Residue replacements in a minibinder against a DUF6197 family protein

The target was a DUF6197 family protein from Mycobacterium marinum.

Target sequence: MSENTAADVLQALSLAREFLGRQPELPKGEAFKWINHWPCLCIVAAITAVSPTSRIRDGALDATRRALPRRFSRIEDYNDQATISEARELLQRAKDHALAVRVA

Starting binder sequence: NKKIIKELKKLLKANIKEGKKPNPKVSKKEREEIVENAKETLEIVDFADTKEEAPEEFYELLEKIAKIPKKTLKKLKQ

Computed backbone of the complex, before any changes:
Amino acid sequence: MSENTAADVLQALSLAREFLGRQPELPKGEAFKWINHWPCLCIVAAITAVSPTSRIRDGALDATRRALPRRFSRIEDYNDQATISEARELLQRAKDHALAVRVA
Amino acid sequence: NKKIIKELKKLLKANIKEGKKPNPKVSKKEREEIVENAKETLEIVDFADTKEEAPEEFYELLEKIAKIPKKTLKKLKQ
Repeated sequence: MSENTAADVLQALSLAREFLGRQPELPKGEAFKWINHWPCLCIVAAITAVSPTSRIRDGALDATRRALPRRFSRIEDYNDQATISEARELLQRAKDHALAVRVA
Repeated sequence: NKKIIKELKKLLKANIKEGKKPNPKVSKKEREEIVENAKETLEIVDFADTKEEAPEEFYELLEKIAKIPKKTLKKLKQ
């Protein structure tokens, strides 16, 4: 995996975190939902939307999955219990994990 | 807002079309990754276009992201 891919994954995670910060709520049980005049995206959909390729998307999803609390194995299950603030914290932890791998 | 949506859909469809073409400087795997992403983004745009007009900033972000693979495909066609 090239260094360019790792940097692109970090950028995608940052953009997804910013994107989620603009929406009022996370959809529950759905990938998309109109809420307060905003087409809200779940965590997986937000990462998808800000990733320029499926390789970057998959890398960002993998980093996010690794940052999940231990009792969750799927991002979708976490999403359905999370607030926007908690999802943004998850994405920050995903960035921290991805960055720590680069430094180490 | 209808102008930015139209241009965004045009951009995404062009990424799909150009990503399906053989390109000696872009691997088949990379082209497939670009095409898959463009199709998924188009589904998000189509969802946003179904009920009411989303804020312009929503489409502006998606357009910014979609220009990245366009640059890859166009730069390598020289």

Every structure and every effect on binding described here was predicted by computation rather than measured.

In round 1, the binder replacement p.Glu57Met was predicted to diminish binding greatly. Glu57, in the binder's third helix, had rested against target Trp38, and with methionine the binder could not be placed reliably on the target. A flexible, uncharged side chain was apparently no substitute for glutamate. The starting design remained the reference, the design on which the next replacement was built and judged.

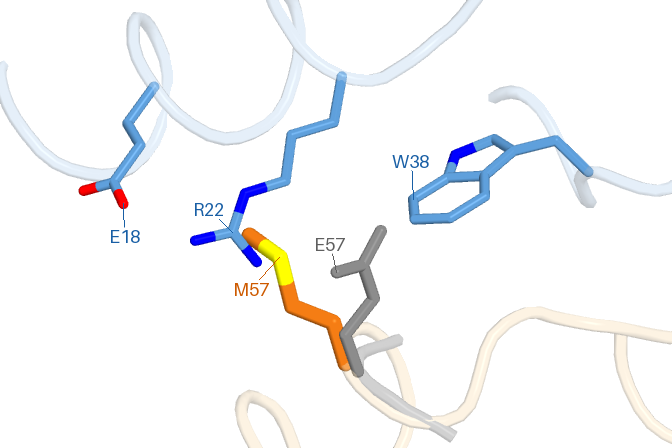
Replacement p.Glu57Met overlaid on the earlier pose near target Glu18, Arg22 and Trp38, with the old side chain gray, the new one orange and target residues blue. The close-ups each come from a single predicted structure, whose polar contacts are dashed; the text counts only contacts that most of the models share.

Round 2 tried p.Glu40Leu/p.Leu61Lys, and predicted binding diminished sharply. In the binder's second helix, Glu40 had touched target Thr48 and formed a salt bridge with target Arg57; in its third, Leu61 had lain against target Phe19. Removing a charge pair or putting a positive charge beside that ring could explain why no dependable complex emerged. Neither replacement was kept.

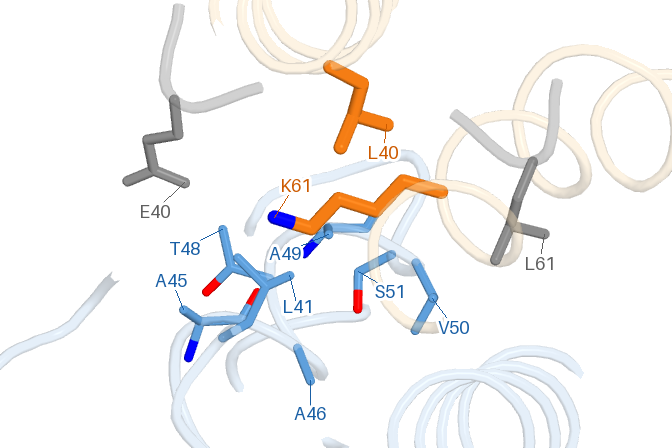
Replacements p.Glu40Leu/p.Leu61Lys overlaid on the earlier pose, with target Ala45, Thr48, Ala49 and Val50.

The pair in round 3, p.Glu36Asp/p.Thr41Val, was predicted to boost binding and became the reference. Binder Glu36, in the second helix, had hydrogen-bonded to target Ser54 and paired with target Arg57, whereas the shorter aspartate only grazed Ser54. Binder Thr41 had made no lasting contact, but valine brushed target Thr48 and Ala49, and binder Ile44 gained contact with target Leu41. Exchanging a hydroxyl for a methyl group may have suited this largely nonpolar patch, although neither replacement was tested alone.

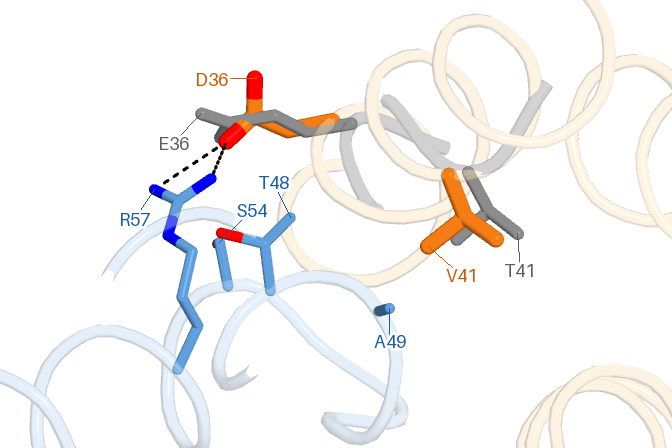
Replacements p.Glu36Asp/p.Thr41Val with target Thr48, Ala49, Ser54 and Arg57.

With p.Glu57Thr in round 4, modelled binding diminished greatly, and the reference stood. Binder Glu57 by then had a salt bridge to target Arg22 as well as its contact with target Trp38; the threonine variant had no trustworthy placement. Together with the methionine result, this suggested that the position needed glutamate's combination of reach and charge.

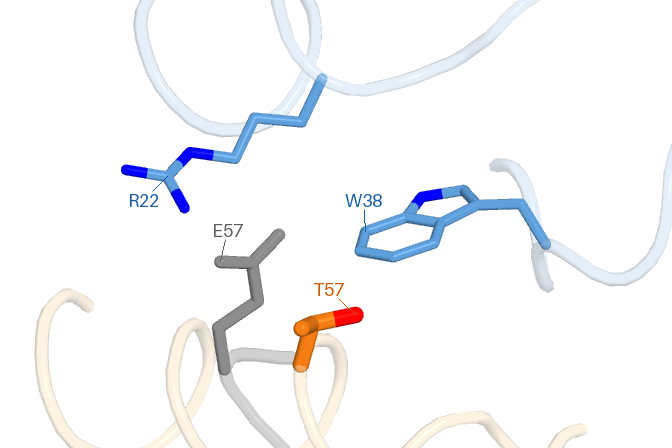
Replacement p.Glu57Thr with target Arg22 and Trp38.

Round 5 introduced p.Phe47Leu, which left predicted binding about unchanged. Phe47, in the binder's second helix, had spanned target Phe32, Lys33, Trp34 and Pro39, while leucine reached only Phe32. Binder Glu40 also lost its packing against target Thr48, and binder Ile44 drew away from target Phe32 and Leu41. The contacts did not explain why these losses cost so little. The reference kept phenylalanine.

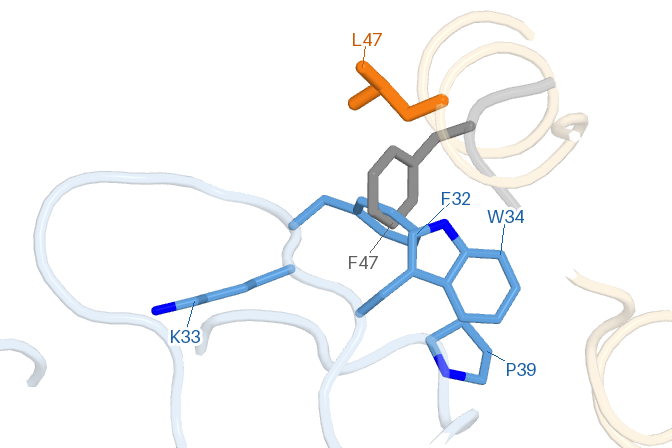
Replacement p.Phe47Leu with target Phe32, Lys33, Trp34 and Pro39.

In round 6, p.Leu61Gln was predicted to boost binding and was carried forward. Glutamine lay against target Phe19 as leucine had. Binder Val41 settled against target Thr48 and binder Ile44 against target Ala45, while binder Ala54 lost target Trp34 and binder Glu57 lost its bridge to target Arg22. Glutamine can pack through its methylene groups while offering an amide to water, which may have suited a partly exposed site.

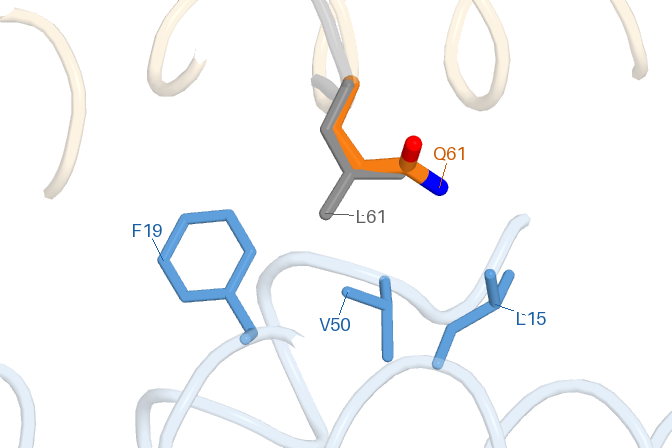
Replacement p.Leu61Gln with target Leu15, Phe19 and Val50.

Round 7 combined p.Asp36Leu/p.Phe58Met, which strongly diminished predicted binding and was dropped. Binder Asp36 had only skimmed target Ser54, but Phe58, in the binder's third helix, had nestled among target Phe19, Trp38 and Pro39. The variant's position was uncertain. Loss of a flat aromatic surface among those rings seemed the likelier cause, though the two effects were not separated.

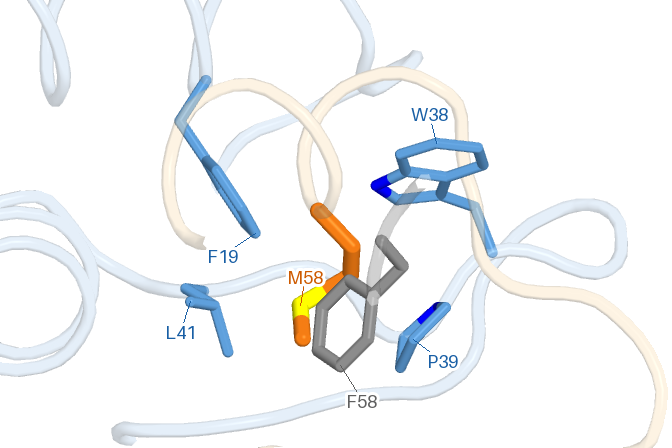
Replacement p.Phe58Met overlaid on the earlier pose, with target Phe19, Trp38, Pro39 and Leu41.

For p.Glu33Asp/p.Lys51Gly in round 8, the prediction was a large boost in binding, making this the reference. Glu33, in the binder's second helix, had formed a salt bridge with target Arg55 and a backbone hydrogen bond with target Ser54. Aspartate instead sat against target Thr53 and Ser54, hydrogen-bonding to the serine's side chain and backbone. In the binder's loop, glycine gave up the contact of Lys51 with target Trp34, which binder Ala54 touched again.

Nearby, binder Ile34 met target Pro52, and binder Asn37 traded packing against target Thr53 and Ser54 for a hydrogen bond to the backbone of target Ala49. Binder Glu40 lost its bridge to target Arg57. Close hydrogen bonding by a short side chain, a more pliable loop, or both may have outweighed the lost charge pairs.

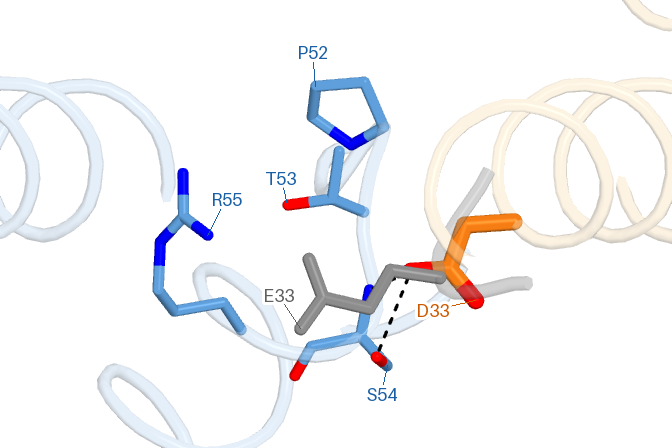
Replacement p.Glu33Asp with target Pro52, Thr53, Ser54 and Arg55.

Round 9 brought p.Ala66Glu, which was predicted to boost binding and joined the reference. Neither side chain at this third-helix position had a stable target contact, so the cause was unclear and presumably indirect. Binder Asn37 gained a hydrogen bond to the backbone of target Thr48 and touched target Thr53 again. Binder Asp33 shifted to a backbone-to-backbone bond with target Ser54 and stopped packing against it, while binder Ile34 left target Pro52.

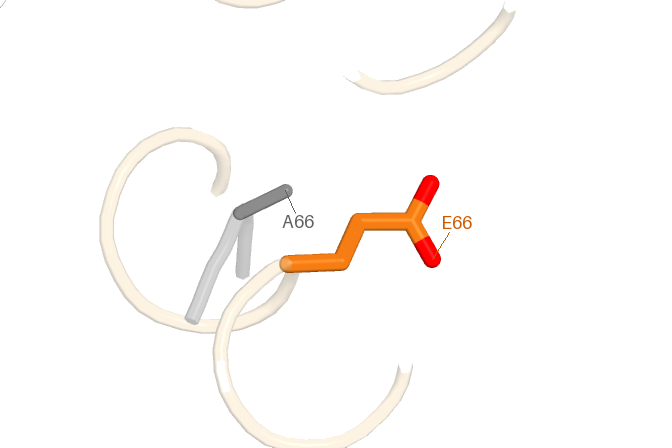
Replacement p.Ala66Glu, with no target residue near enough to draw.

In round 10, p.Glu52Asn/p.Phe58Leu diminished computed binding severely and was discarded. Glu52, in the binder's loop, had scarcely reached target Trp34, whereas binder Phe58 had still contacted target Phe19, Trp38 and Pro39. As in round 7, a variant lacking this ring gave no convincing complex, though again a second replacement shared the suspicion.

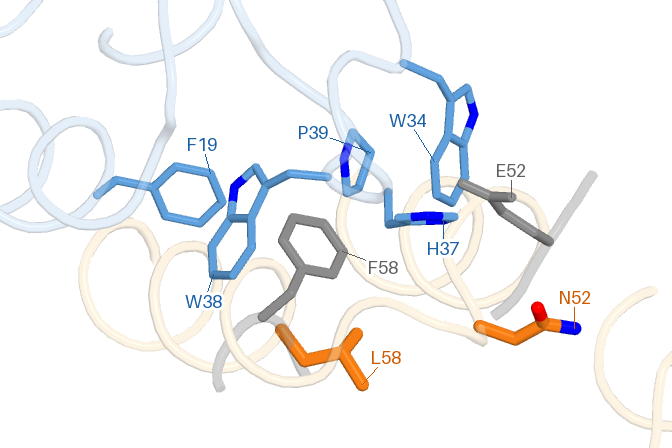
Replacements p.Glu52Asn/p.Phe58Leu overlaid on the earlier pose, with target Phe19, Trp34, Trp38 and Pro39.

The replacement in round 11, p.Ile68Val, was predicted to diminish binding greatly and was not kept. Ile68, in the binder's third helix, had leaned on target Val50 and Pro52, and with valine the binder found no reliable seat. Valine is similarly branched but one carbon smaller, so reach probably mattered here.

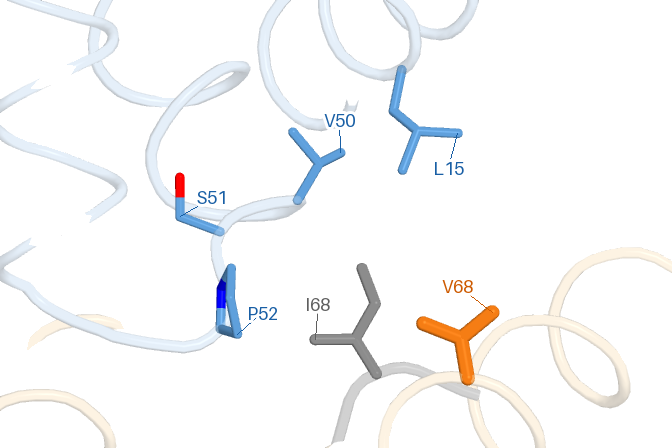
Replacement p.Ile68Val overlaid on the earlier pose, with target Leu15, Val50, Ser51 and Pro52.

Round 12 tested p.Ala54Ile, and expected binding diminished steeply, leaving the reference unchanged. Ala54, in the binder's loop, had fitted its methyl group against target Trp34 and Pro39. Isoleucine may have been too bulky for that space, although the variant was placed too uncertainly to confirm a clash.

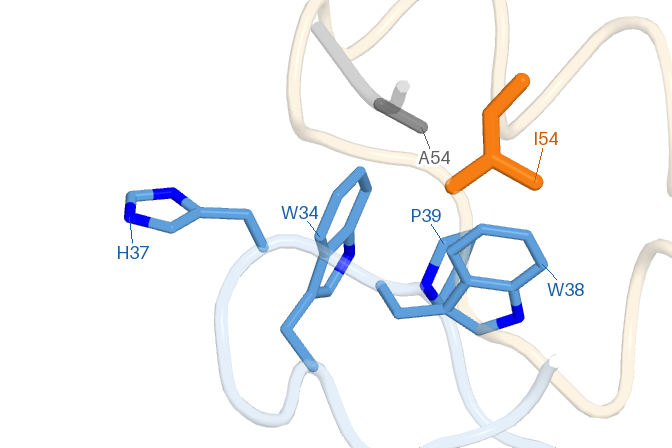
Replacement p.Ala54Ile overlaid on the earlier pose, with target Trp34, His37, Trp38 and Pro39.

With p.Phe47Leu/p.Ile65Val in round 13, binding was predicted to diminish greatly, and the pair was set aside. Binder Phe47 had covered target Phe32, Lys33, Trp34, Pro39 and Leu41, and Ile65, in the binder's third helix, had touched target Phe19. The new contacts could not be established. The earlier tolerance of leucine at binder position 47 pointed toward the valine, but the reference had since changed, so either or both could have been responsible.

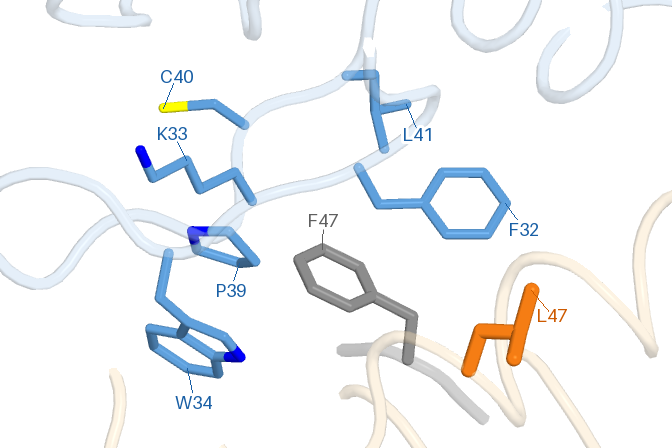
Replacement p.Phe47Leu overlaid on the earlier pose, with target Phe32, Lys33, Trp34, Pro39 and Leu41.

In round 14, p.Phe47Arg sharply diminished predicted binding and was rejected. The binder's ring had occupied a mostly hydrophobic patch around target Phe32, Trp34 and Pro39, and arginine yielded no credible arrangement. Since leucine had once been tolerated, burying a positive charge near target Lys33 seemed a likelier problem than losing the ring alone.

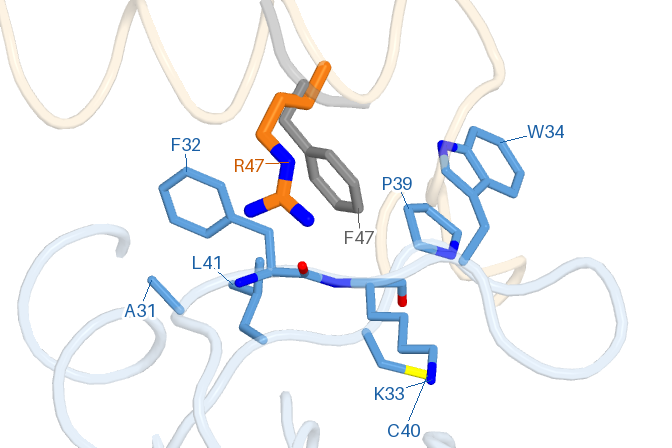
Replacement p.Phe47Arg overlaid on the earlier pose, with target Phe32, Lys33, Trp34 and Pro39.

Round 15 paired p.Asn37Thr/p.Thr72Asp, which was predicted to diminish binding heavily and went no further. Asn37, in the binder's second helix, had hydrogen-bonded to the backbone of target Thr48 and Ser51, and Thr72, in its third, had touched target Pro52. The variant had no clear docking position. Threonine may have been too short to replace the amide, or aspartate too polar beside the proline.

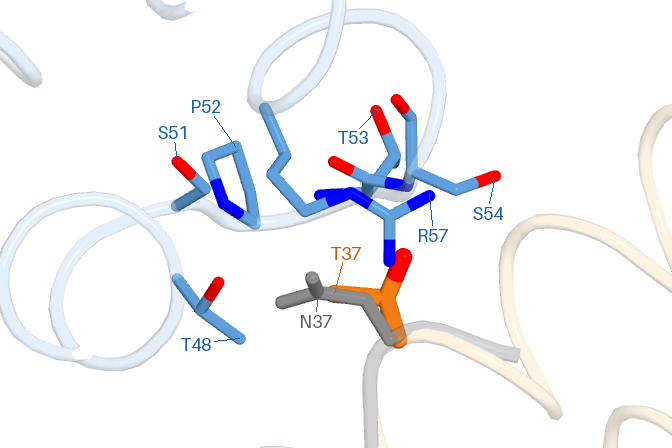
Replacement p.Asn37Thr overlaid on the earlier pose, with target Thr48, Ser51, Pro52 and Thr53.

After p.Lys29Glu/p.Glu43Lys in round 16, modelled binding was greatly diminished, and the reference held. In the binder's second helix, Lys29 had lacked a persistent contact and Glu43 had only brushed target Phe32. Such sparse contacts did not explain the loss of a reliable complex, though reversing charges can disturb a helix or longer-range attraction.

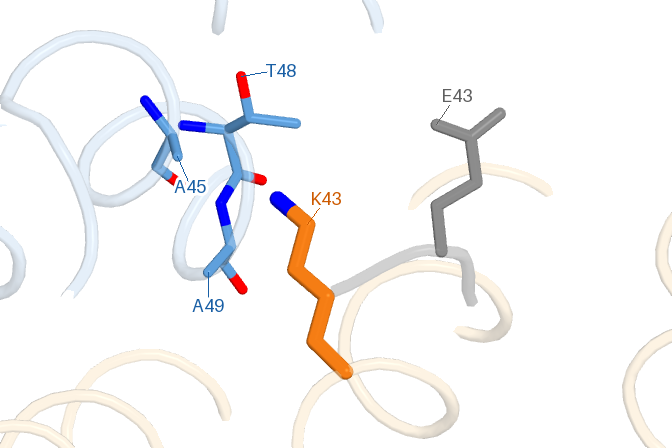
Replacement p.Glu43Lys overlaid on the earlier pose, with target Ala45, Thr48 and Ala49.

Round 17 tried p.Glu43Arg/p.Ile65Met, which was predicted to diminish binding greatly and was not adopted. Binder Glu43 had grazed target Phe32 and binder Ile65 had met target Phe19, but the variant could not be positioned with confidence. A positive charge at binder position 43 or the loss of isoleucine's shape at 65 would each fit earlier rounds; neither was isolated.

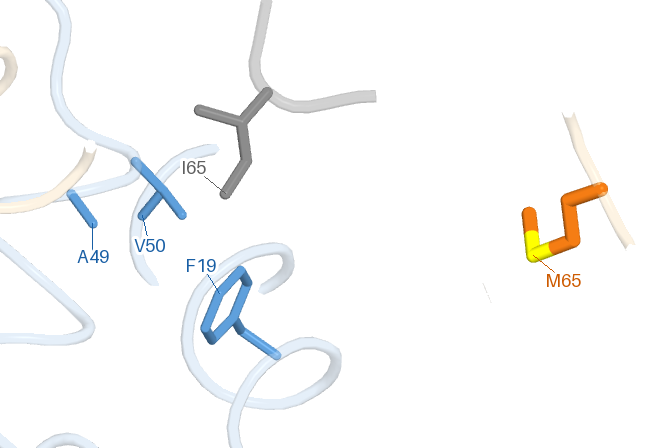
Replacement p.Ile65Met overlaid on the earlier pose, with target Phe19, Ala49 and Val50.

The best design overall was the reference from round 9. It carried p.Glu33Asp/p.Glu36Asp/p.Thr41Val/p.Lys51Gly/p.Leu61Gln/p.Ala66Glu, which together were predicted to boost binding greatly over the start, with a confidently modelled interface.

Final binder sequence: NKKIIKELKKLLKANIKEGKKPNPKVSKKEREDIVDNAKEVLEIVDFADTGEEAPEEFYEQLEKIEKIPKKTLKKLKQ

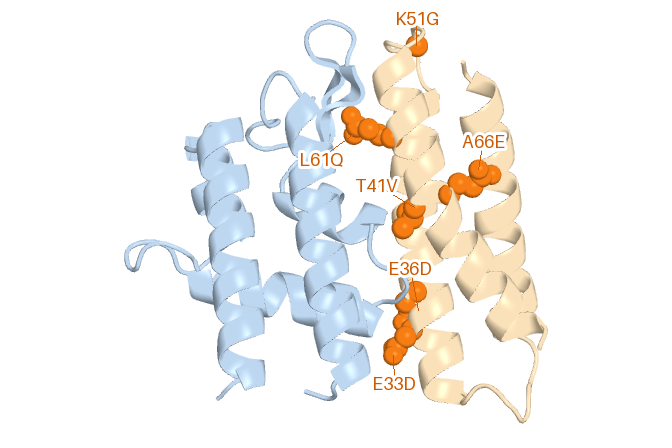
The whole final complex, with the target pale blue, the binder pale orange and side chains differing from the start as orange spheres.

The predictions favored a closely fitted hydrophobic center. Binder Phe47 covered the patch around target Phe32 and Trp34, binder Phe58 sat among target Phe19, Trp38 and Pro39, and the binder's small Ala54 tucked against target Trp34 and Pro39. Branched side chains extended this surface: binder Val41 and Ile44 on target Thr48 and Ala49, binder Ile65 on target Phe19, and binder Ile68 on target Val50 and Pro52.

Around that center, the favored design offered polar groups of suitable length: binder Asp33 for target Ser54, binder Asn37 for the backbone of target Thr48 and Ser51, and binder Gln61 for the backbone of target Phe19. Binder Glu57, Glu40 and Lys64 paired with target Arg22, Arg57 and Glu18, respectively, although salt bridges came and went as designs improved.

On the binder, the predictions argued against methionine or threonine at 57, bulk at 54, a shorter side chain at 68 and arginine at 47. Less directly, through paired replacements, they favored keeping Asn37, Glu40, Phe58 and Ile65 and avoiding a positive charge at 43.